Reshaping a Helical Minibinder Against MraZ

A tyrosine sits in a loop of the transcriptional regulator MraZ from an Actinomycetes bacterium, offering a binder both an aromatic face and a hydroxyl group. The rest of the site mixes methionines, phenylalanines and histidines with charged residues. A 65-residue minibinder directed at this surface was mutated in successive designs, each built on and compared with the best so far, called the baseline. All structures and outcomes described here are computed predictions, and none has been checked by experiment.

Target sequence: MVFTGTYERSLDGKGRLVLPPKHRAKLPMGGYLTPHAGCLALFPTDVFEEMLSHMREQVRAGELERAALVGASTSAEEVELDAQGRIVLPPRLRSFAALENEVVVTGVYDHVEIWSAASWQLASDSFTDSAVTVFANGRGV

Starting binder sequence: SEEEAIEEIIASAFIRLISLRLARDKVRREGGDKKLEELLERLIAQAESNYSRALAYRAKRRFGQ

Backbone model:
């Protein structure tokens, strides 16, 4: 029900992540993996649907563009646990979040964030200015 | 294109911010976990800064500033 704790993990050669046991126990059916700025977010299905429902209400009220709602639903990928409690992080999403071998998995109450260890260190050390630079450096515009 | 990349960054920053605010609101309603609330407040502040910087970057591109 509640996701807490921050864990260091490694991806294997196929981009699979072994979820921490406490997080795995709350995601027995897997969930939705979405690109968030600076990281990936892993949602239980009901929480993901709640997020979309909230965004739909904001579109209805004229506070959010419909394109943002469509983007949230189309950019997400459903993931399942394998027999060893691993999820496969799709290559597109790993590239988006600049994930390498070492990752940090952190619970943020109703979902999980997955960060590269480098990005997490930067975020943990400073709240003021580095995150936009990290996004720009990796994209090759 | 560069415009598409910029818009993707803005959208992903906005979605993260909304998701974190929803989580924080739930923690406040249910109470009792001050460490988690503090983490969420820090992540929200970071997400707000990221979103504002992405918007500012787009504005500079559009207006030559």
């Amino acid at each position: 029900m509640v996701f807490t704790g921050t864990y260091e993990r490694s991806l294997d050669g196929k981009g699979r992540l072994v979820l921490p046991p406490k997080h795995r126990a709350k995601l027995p059916m897997g969930g939705y993996l979405t690109p968030h700025a600076g990281c990936l977010a892993l949602f239980p299905t009901d929480v993901f649907e709640e997020m979309l429902s909230h965004m739909r209400e904001q579109v209805r009220a004229g506070e959010l563009e419909r394109a943002a709602l469509v983007g949230a639903s189309t950019s997400a990928e459903e993931v399942e646990l394998d027999a060893q409690g691993r999820i496969v992080l799709p290559p597109r999403l790993r590239s988006f979040a600049a994930l390498e071998n070492e990752v940090v998995v952190t619970g943020v109450y109703d979902h999980v964030e997955i960060w590269s260890a480098a990005s997490w260190q930067l975020a943990s050390d400073s709240f003021t200015d580095s995150a936009v630079t990290v996004f720009a450096n990796g994209r090759g515009v | 294109s560069e415009e598409e990349a910029i818009e993707e960054i803005i959208a992903s920053a906005f979605i993260r911010l909304i998701s974190l605010r929803l989580a924080r609101d739930k923690v406040r309603r249910e109470g009792g976990d001050k460490k988690l609330e503090e983490l969420l407040e820090r992540l929200i502040a970071q997400a707000e800064s990221n979103y504002s910087r992405a918007l500012a970057y787009r504005a500079k591109r559009r207006f030559g500033q």

Initially, the binder's first helix supplied most of the interface. Its Lys26, Val27 and Glu30 gathered around that tyrosine, target Tyr109, while its Ser12, Ile15 and Arg16 lay against target His36. The second helix reached target Phe127 and Phe135.

The first design combined p.Phe14Tyr and p.Ile18Leu in the first helix, and it scored above the starting binder. Tyr14 preserved the ring's contact with target Leu64 and added a hydrogen bond to target Gln58. Ile18 had only grazed target His54 and Gln58, whereas Leu18 settled against target Met55. The new hydroxyl, the differently branched side chain or both could have helped, and both mutations entered the baseline.

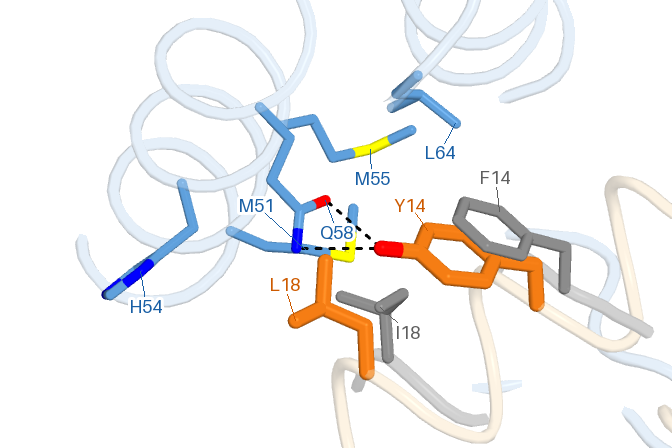
The mutations p.Phe14Tyr and p.Ile18Leu, with old side chains in gray, new ones in orange, and target residues including Met55, Gln58 and Leu64 in blue. Each close-up shows one of several predicted models, with close polar atoms joined by dashes; the text counts only contacts that most of the models share.

With p.Lys26Asn, predicted binding was far weaker. Binder Lys26 had formed salt bridges with target Glu50 and Asp110 while lying against Tyr109, and the mutant could not be placed reliably. Asparagine is both uncharged and shorter, so this design alone could not separate the roles of charge and reach. Lysine was retained.

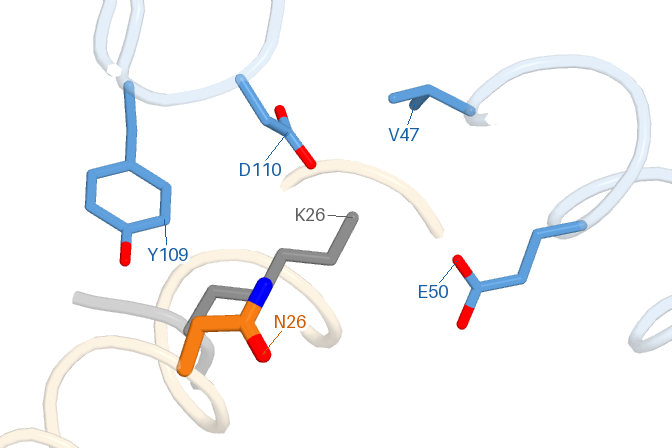
The mutation p.Lys26Asn beside target Val47, Glu50, Tyr109 and Asp110.

The pair p.Leu20Val and p.Gln46Val, one in each helix, scored far below the baseline and was dropped. Binder Leu20 had rested on target Val108, and binder Gln46 on target Phe127. Valine is shorter than either and, being branched at its beta carbon, less suited to a helix. Lost reach or helix stability may explain why no dependable complex emerged.

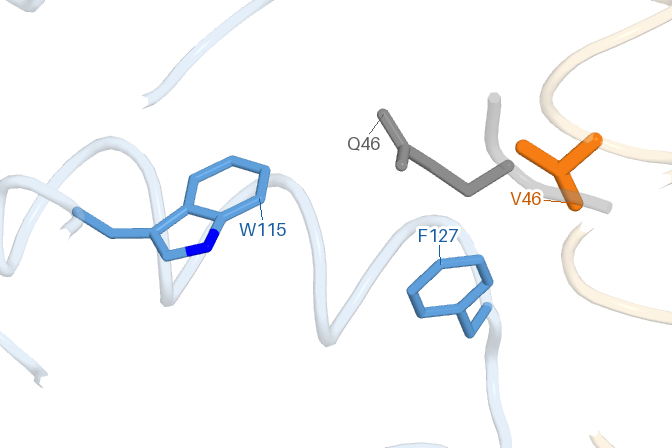
The mutation p.Gln46Val near target Trp115 and Phe127.

A design carrying p.Ile9Trp, p.Leu22Asn and p.Arg53Asp came out far behind in the prediction. In the baseline, binder Ile9 met target Phe135 and Gly140, Leu22 met target His54, and Arg53 met target Val132. Added bulk, a lost hydrophobic side chain and a reversed charge were all plausible causes, but without a trustworthy structure they could not be distinguished. None was kept.

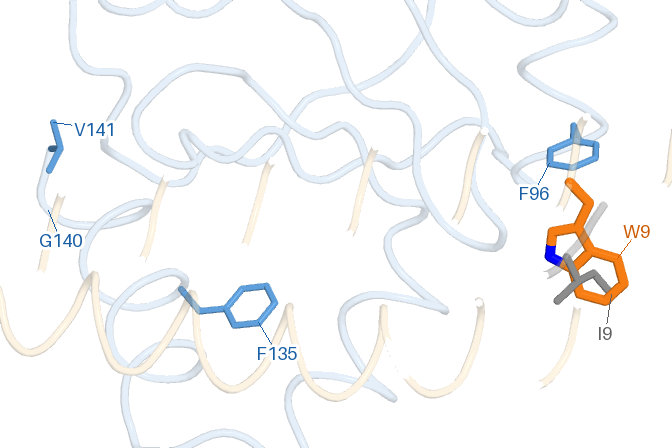
The mutation p.Ile9Trp among target Phe96, Phe135, Gly140 and Val141.

The second-helix mutation p.Asn50Arg outperformed the baseline in silico and was adopted. Asn50 had only brushed target Ala131 and Phe135, but the longer arginine reached target Ala37, in the loop already held by binder Ser12. Elsewhere, binder Ala11 gained contact with target Ala68, and binder Glu30 lost its hydrogen bond to Tyr109. The new packing apparently outweighed that loss.

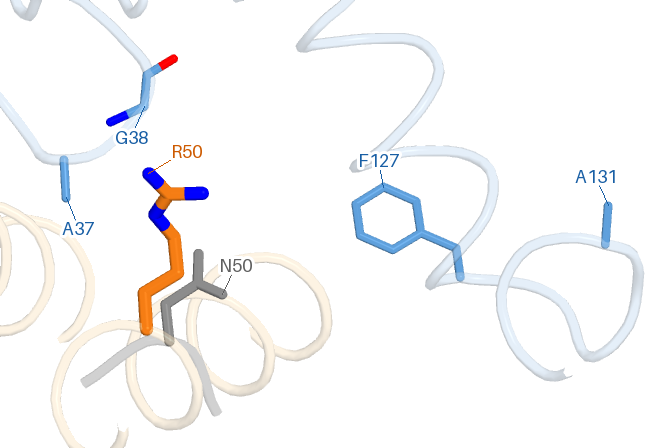
The mutation p.Asn50Arg with target Ala37, Gly38, Phe127 and Ala131.

Together, p.Glu8Met and p.Ser12Ala were expected to hurt greatly, and the baseline stood. Binder Glu8 had been only loosely associated with target Arg92 and Phe96. Binder Ser12 had nestled against target His36 and Phe96, with a backbone-to-backbone hydrogen bond to Ala37. Alanine could in principle make the same bond, so these contacts did not fully explain why the mutant had no convincing placement.

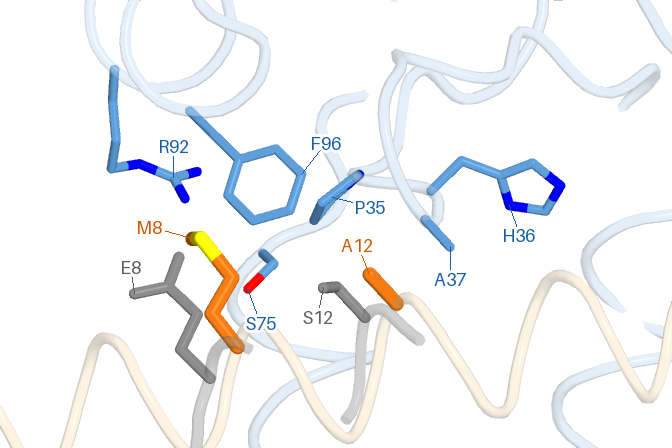
The mutations p.Glu8Met and p.Ser12Ala near target His36, Ala37, Arg92 and Phe96.

Introducing p.Val27Asp with p.Arg42Leu made predicted binding much weaker, and neither was kept. Binder Val27 had leaned on target Tyr109, and binder Arg42 on target Phe127. A carboxylate is a poor substitute for a nonpolar group beside an aromatic ring, which made Asp27 a reasonable suspect. The binding geometry was uncertain, however, and the loss of arginine may also have mattered.

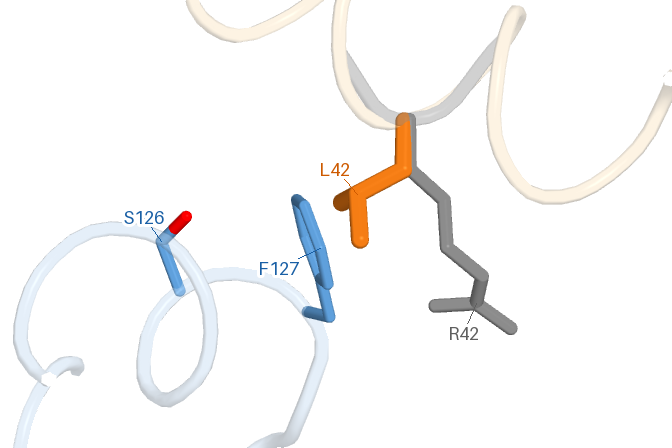
The mutation p.Arg42Leu, overlaid on the earlier design's pose, beside target Ser126 and Phe127.

The combination of p.Ala11Leu and p.Leu22Asn underperformed badly in silico and was discarded. Binder Ala11 had touched target Ala68, and Leu22 had covered target His54. Both designs containing Asn22 lacked a reliable complex, suggesting that a short polar group served poorly there, although neither isolated the mutation.

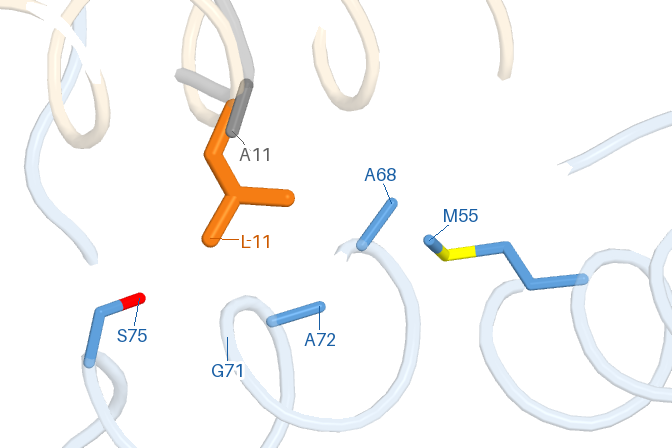
The mutation p.Ala11Leu facing target Met55, Ala68, Gly71, Ala72 and Ser75.

On its own, p.Ala11Ile scored about level with the baseline. Isoleucine maintained the contact with target Ala68 and extended to Gly71. The position evidently had room for a larger hydrophobic residue, but filling it brought no clear benefit, and alanine stayed.

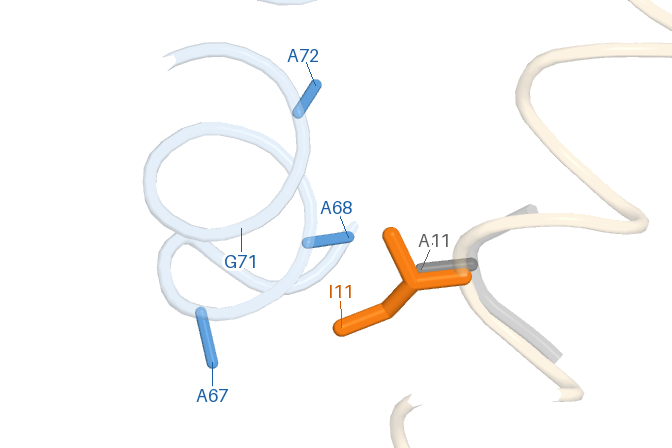
The mutation p.Ala11Ile facing target Ala67, Ala68, Gly71 and Ala72.

The next design joined p.Ile15Leu, p.Ala23Ile and p.Gln46Lys, and it came out ahead in the prediction. Leu15 kept contact with target Met51 and Ala72 while easing away from His36 and Met55. Ile23 pressed against target Tyr109 and Asp110, which alanine had scarcely reached, and Lys46 turned a marginal approach into a hydrogen bond with the backbone of target Ser126. Binder Arg16 exchanged contact with target Trp115 for a hydrogen bond to the Ala37 backbone, while binder Leu20 and Leu36 left target Val108. Longer side chains may have closed gaps, but the credit could not be divided. All three mutations were carried forward.

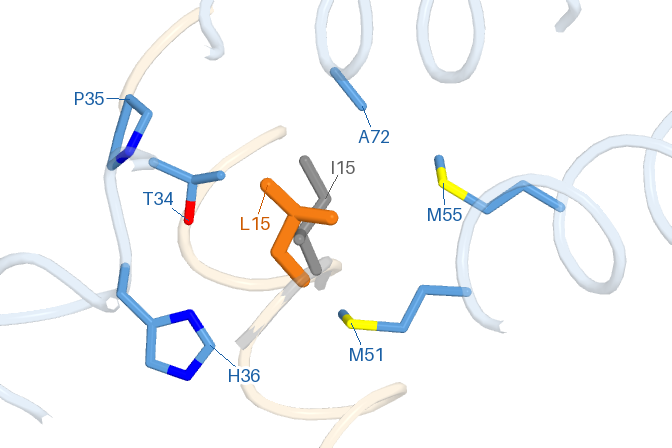
The mutation p.Ile15Leu among target His36, Met51, Met55 and Ala72.

The charge reversal p.Lys26Glu left predicted binding essentially unchanged, so lysine remained. The salt bridges to target Glu50 and Asp110 disappeared, yet Glu26 still lay against Tyr109. Taken with the asparagine result, this suggested that enough length to reach the tyrosine mattered more than positive charge. The baseline had also acquired Ile23, however, which may have made this region more forgiving.

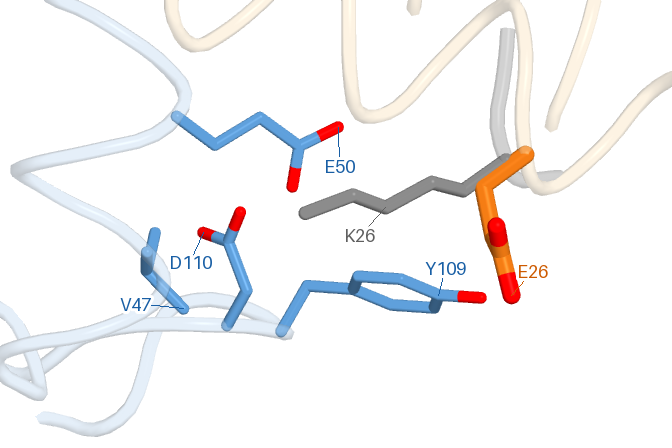
The mutation p.Lys26Glu beside target Val47, Glu50, Tyr109 and Asp110.

With p.Leu15Ser, p.Ser19Ile and p.Val27Leu, the binder scored far below the baseline, and the set was rejected. Leu15 had contacted target Met51 and Ala72, Ser19 had lightly touched target residues including His36 and Phe43, and Val27 had met target Tyr109. No credible arrangement was found for the mutant. Serine may have left a hydrophobic hollow unfilled, or either enlarged side chain may have crowded its neighbors.

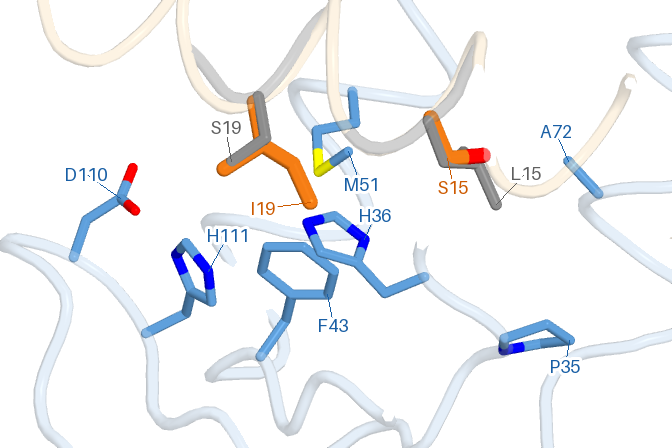
The mutations p.Leu15Ser and p.Ser19Ile, overlaid on the earlier design's pose, near target His36, Phe43, Met51 and Ala72.

Tried alone, p.Glu8Met outperformed the baseline in silico and was retained. By this stage binder Glu8 contacted target Pro35 and Phe96 and formed a salt bridge with Arg92. Methionine gave up the charge pairing but lay against these same residues, plausibly suiting their nonpolar surfaces better. This pointed to p.Ser12Ala as the likely liability in the earlier pair, although the baseline had changed in between.

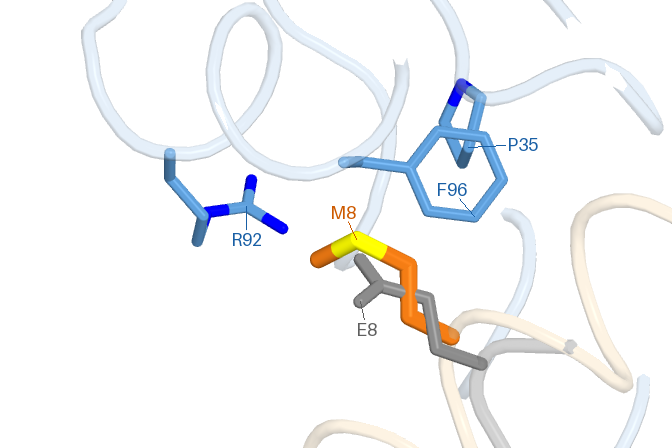
The mutation p.Glu8Met with target Pro35, Arg92 and Phe96.

For p.Ile9Thr, p.Ala11Ile and p.Leu43Ser together, predicted binding was stronger, and all three joined the baseline. Binder position 9 remained at the fringe of target Phe96. Ile11 fitted against target Gly71 and Ala72, which alanine had only skimmed. Ser43 replaced a nonpolar contact with target Ala131 by a hydrogen bond to its backbone, and binder Leu40 also came against that residue. Because Ile11 alone had been neutral earlier, the gain may have depended on its companions or on the altered baseline.

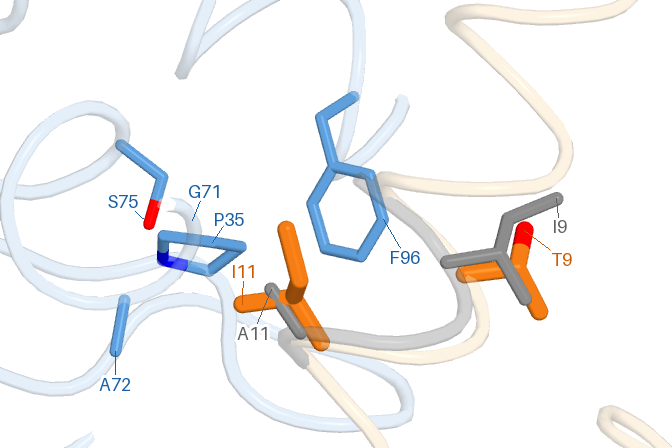
The mutations p.Ala11Ile and p.Ile9Thr near target Gly71, Ala72, Ser75 and Phe96.

The set p.Leu15Phe, p.Arg16His and p.Leu36Val came out behind in the prediction and was set aside. Leu15 had by now become loosely seated, and Phe15 engaged target Thr34, Pro35, Phe48, Met51 and Ala72 more closely. His16, however, lost arginine's salt bridge to target Glu113 and its hydrogen bond to the Ala37 backbone. The bond from binder Ser12 to Ala37 also vanished, and Val36 hardly reached target Phe135. Fuller packing at one position apparently could not repay these losses.

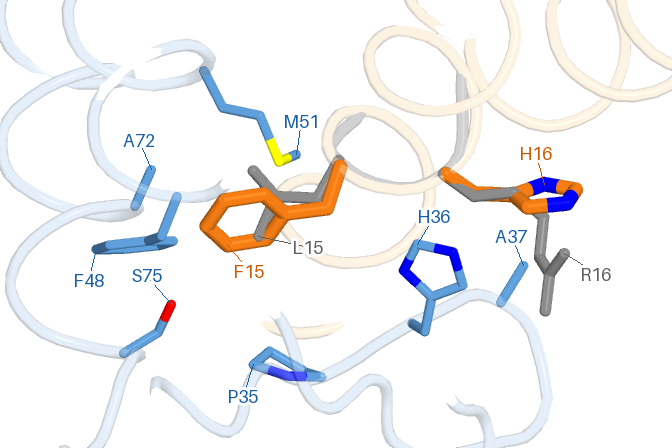
The mutations p.Leu15Phe and p.Arg16His among target Pro35, His36, Ala37, Phe48 and Met51.

A design with p.Arg16Tyr, p.Leu18Met and p.Arg42Lys scored below the baseline and was not adopted. Met18 added contact with target His54, and Lys42 stayed at the margin of target Asp129. Tyr16 still lay against target His36 and Ala37, but arginine's salt bridge and hydrogen bond were gone, as was the backbone bond from binder Ser12. The same losses thus accompanied both replacements of Arg16, suggesting that its long, charged side chain helped secure this region, though neither was tested alone.

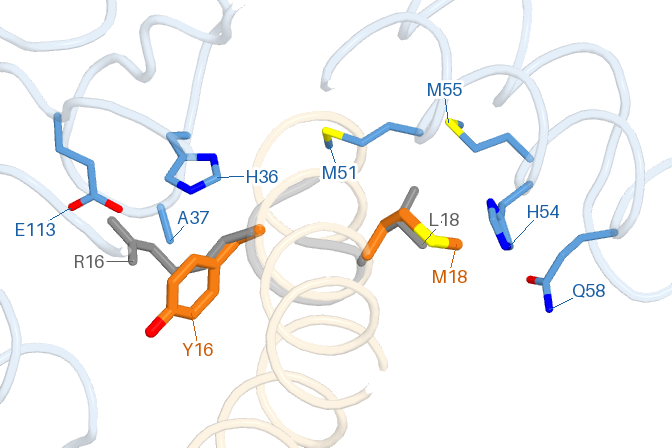
The mutations p.Arg16Tyr and p.Leu18Met near target His36, Ala37, His54, Met55 and Glu113.

Combining p.Ile11Arg, p.Leu15Ala and p.Lys46Gln was expected to hurt severely, and the baseline was kept. Ile11 had sat against target Gly71 and Ala72, whereas binder Leu15 and Lys46 made only light contacts, the latter with target Ser126. The mutant's position on the target was unresolved. Arginine may have been too large or polar for its patch, and alanine, like serine before it, may have left position 15 underfilled.

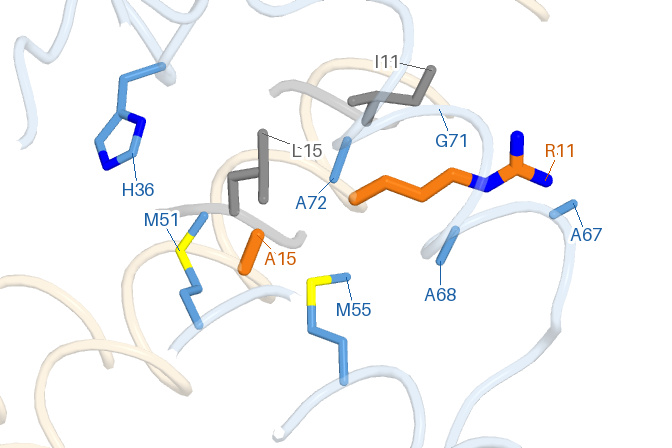
The mutations p.Ile11Arg and p.Leu15Ala among target His36, Met51, Gly71 and Ala72.

The best design overall therefore carried p.Glu8Met, p.Ile9Thr, p.Ala11Ile, p.Phe14Tyr, p.Ile15Leu, p.Ile18Leu, p.Ala23Ile, p.Leu43Ser, p.Gln46Lys and p.Asn50Arg. It scored far above the starting binder, and its interface was predicted with confidence.

Final binder sequence: SEEEAIEMTIISAYLRLLSLRLIRDKVRREGGDKKLEELLERSIAKAESRYSRALAYRAKRRFGQ

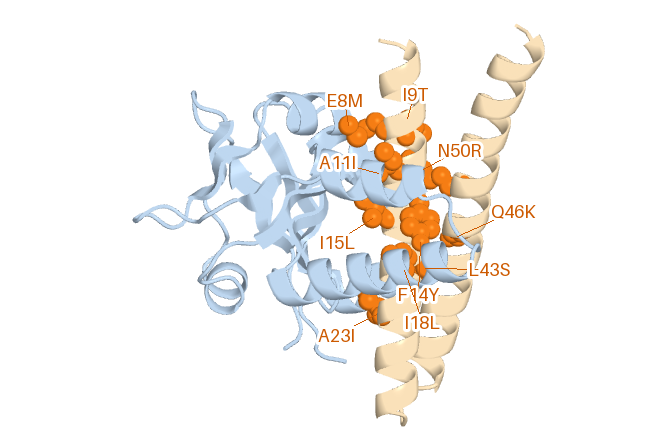
The whole final complex, with the target in pale blue, the binder in pale orange, and side chains that differ from the start as orange spheres.

The predictions favored a binder whose first helix carried the interface, with polar anchors set among hydrophobic side chains. Binder Ser12 and Arg16 held the target's Ala37 backbone, and Arg16 also paired with target Glu113. Nearby, the preferred binder residues were methionine at position 8 against target Pro35 and Phe96, alanine or isoleucine at 11, and a medium-sized hydrophobic residue at 15. Binder Tyr14 offered a hydrogen bond to target Gln58, while leucines at 18 and 22 covered the target helix bearing Met51, His54 and Met55. Target Tyr109 was best served by nonpolar binder residues at 23 and 27 and a long side chain, of either charge, at 26. From the second helix, Ser43 bonded to the backbone of target Ala131 and Arg50 reached target Ala37.

The predictions disfavored asparagine at binder position 26. They also went against designs that replaced Ser12 or Arg16, shrank Leu15, or put short polar residues at 22 or 27, although those cautions rested on mutations made in combination.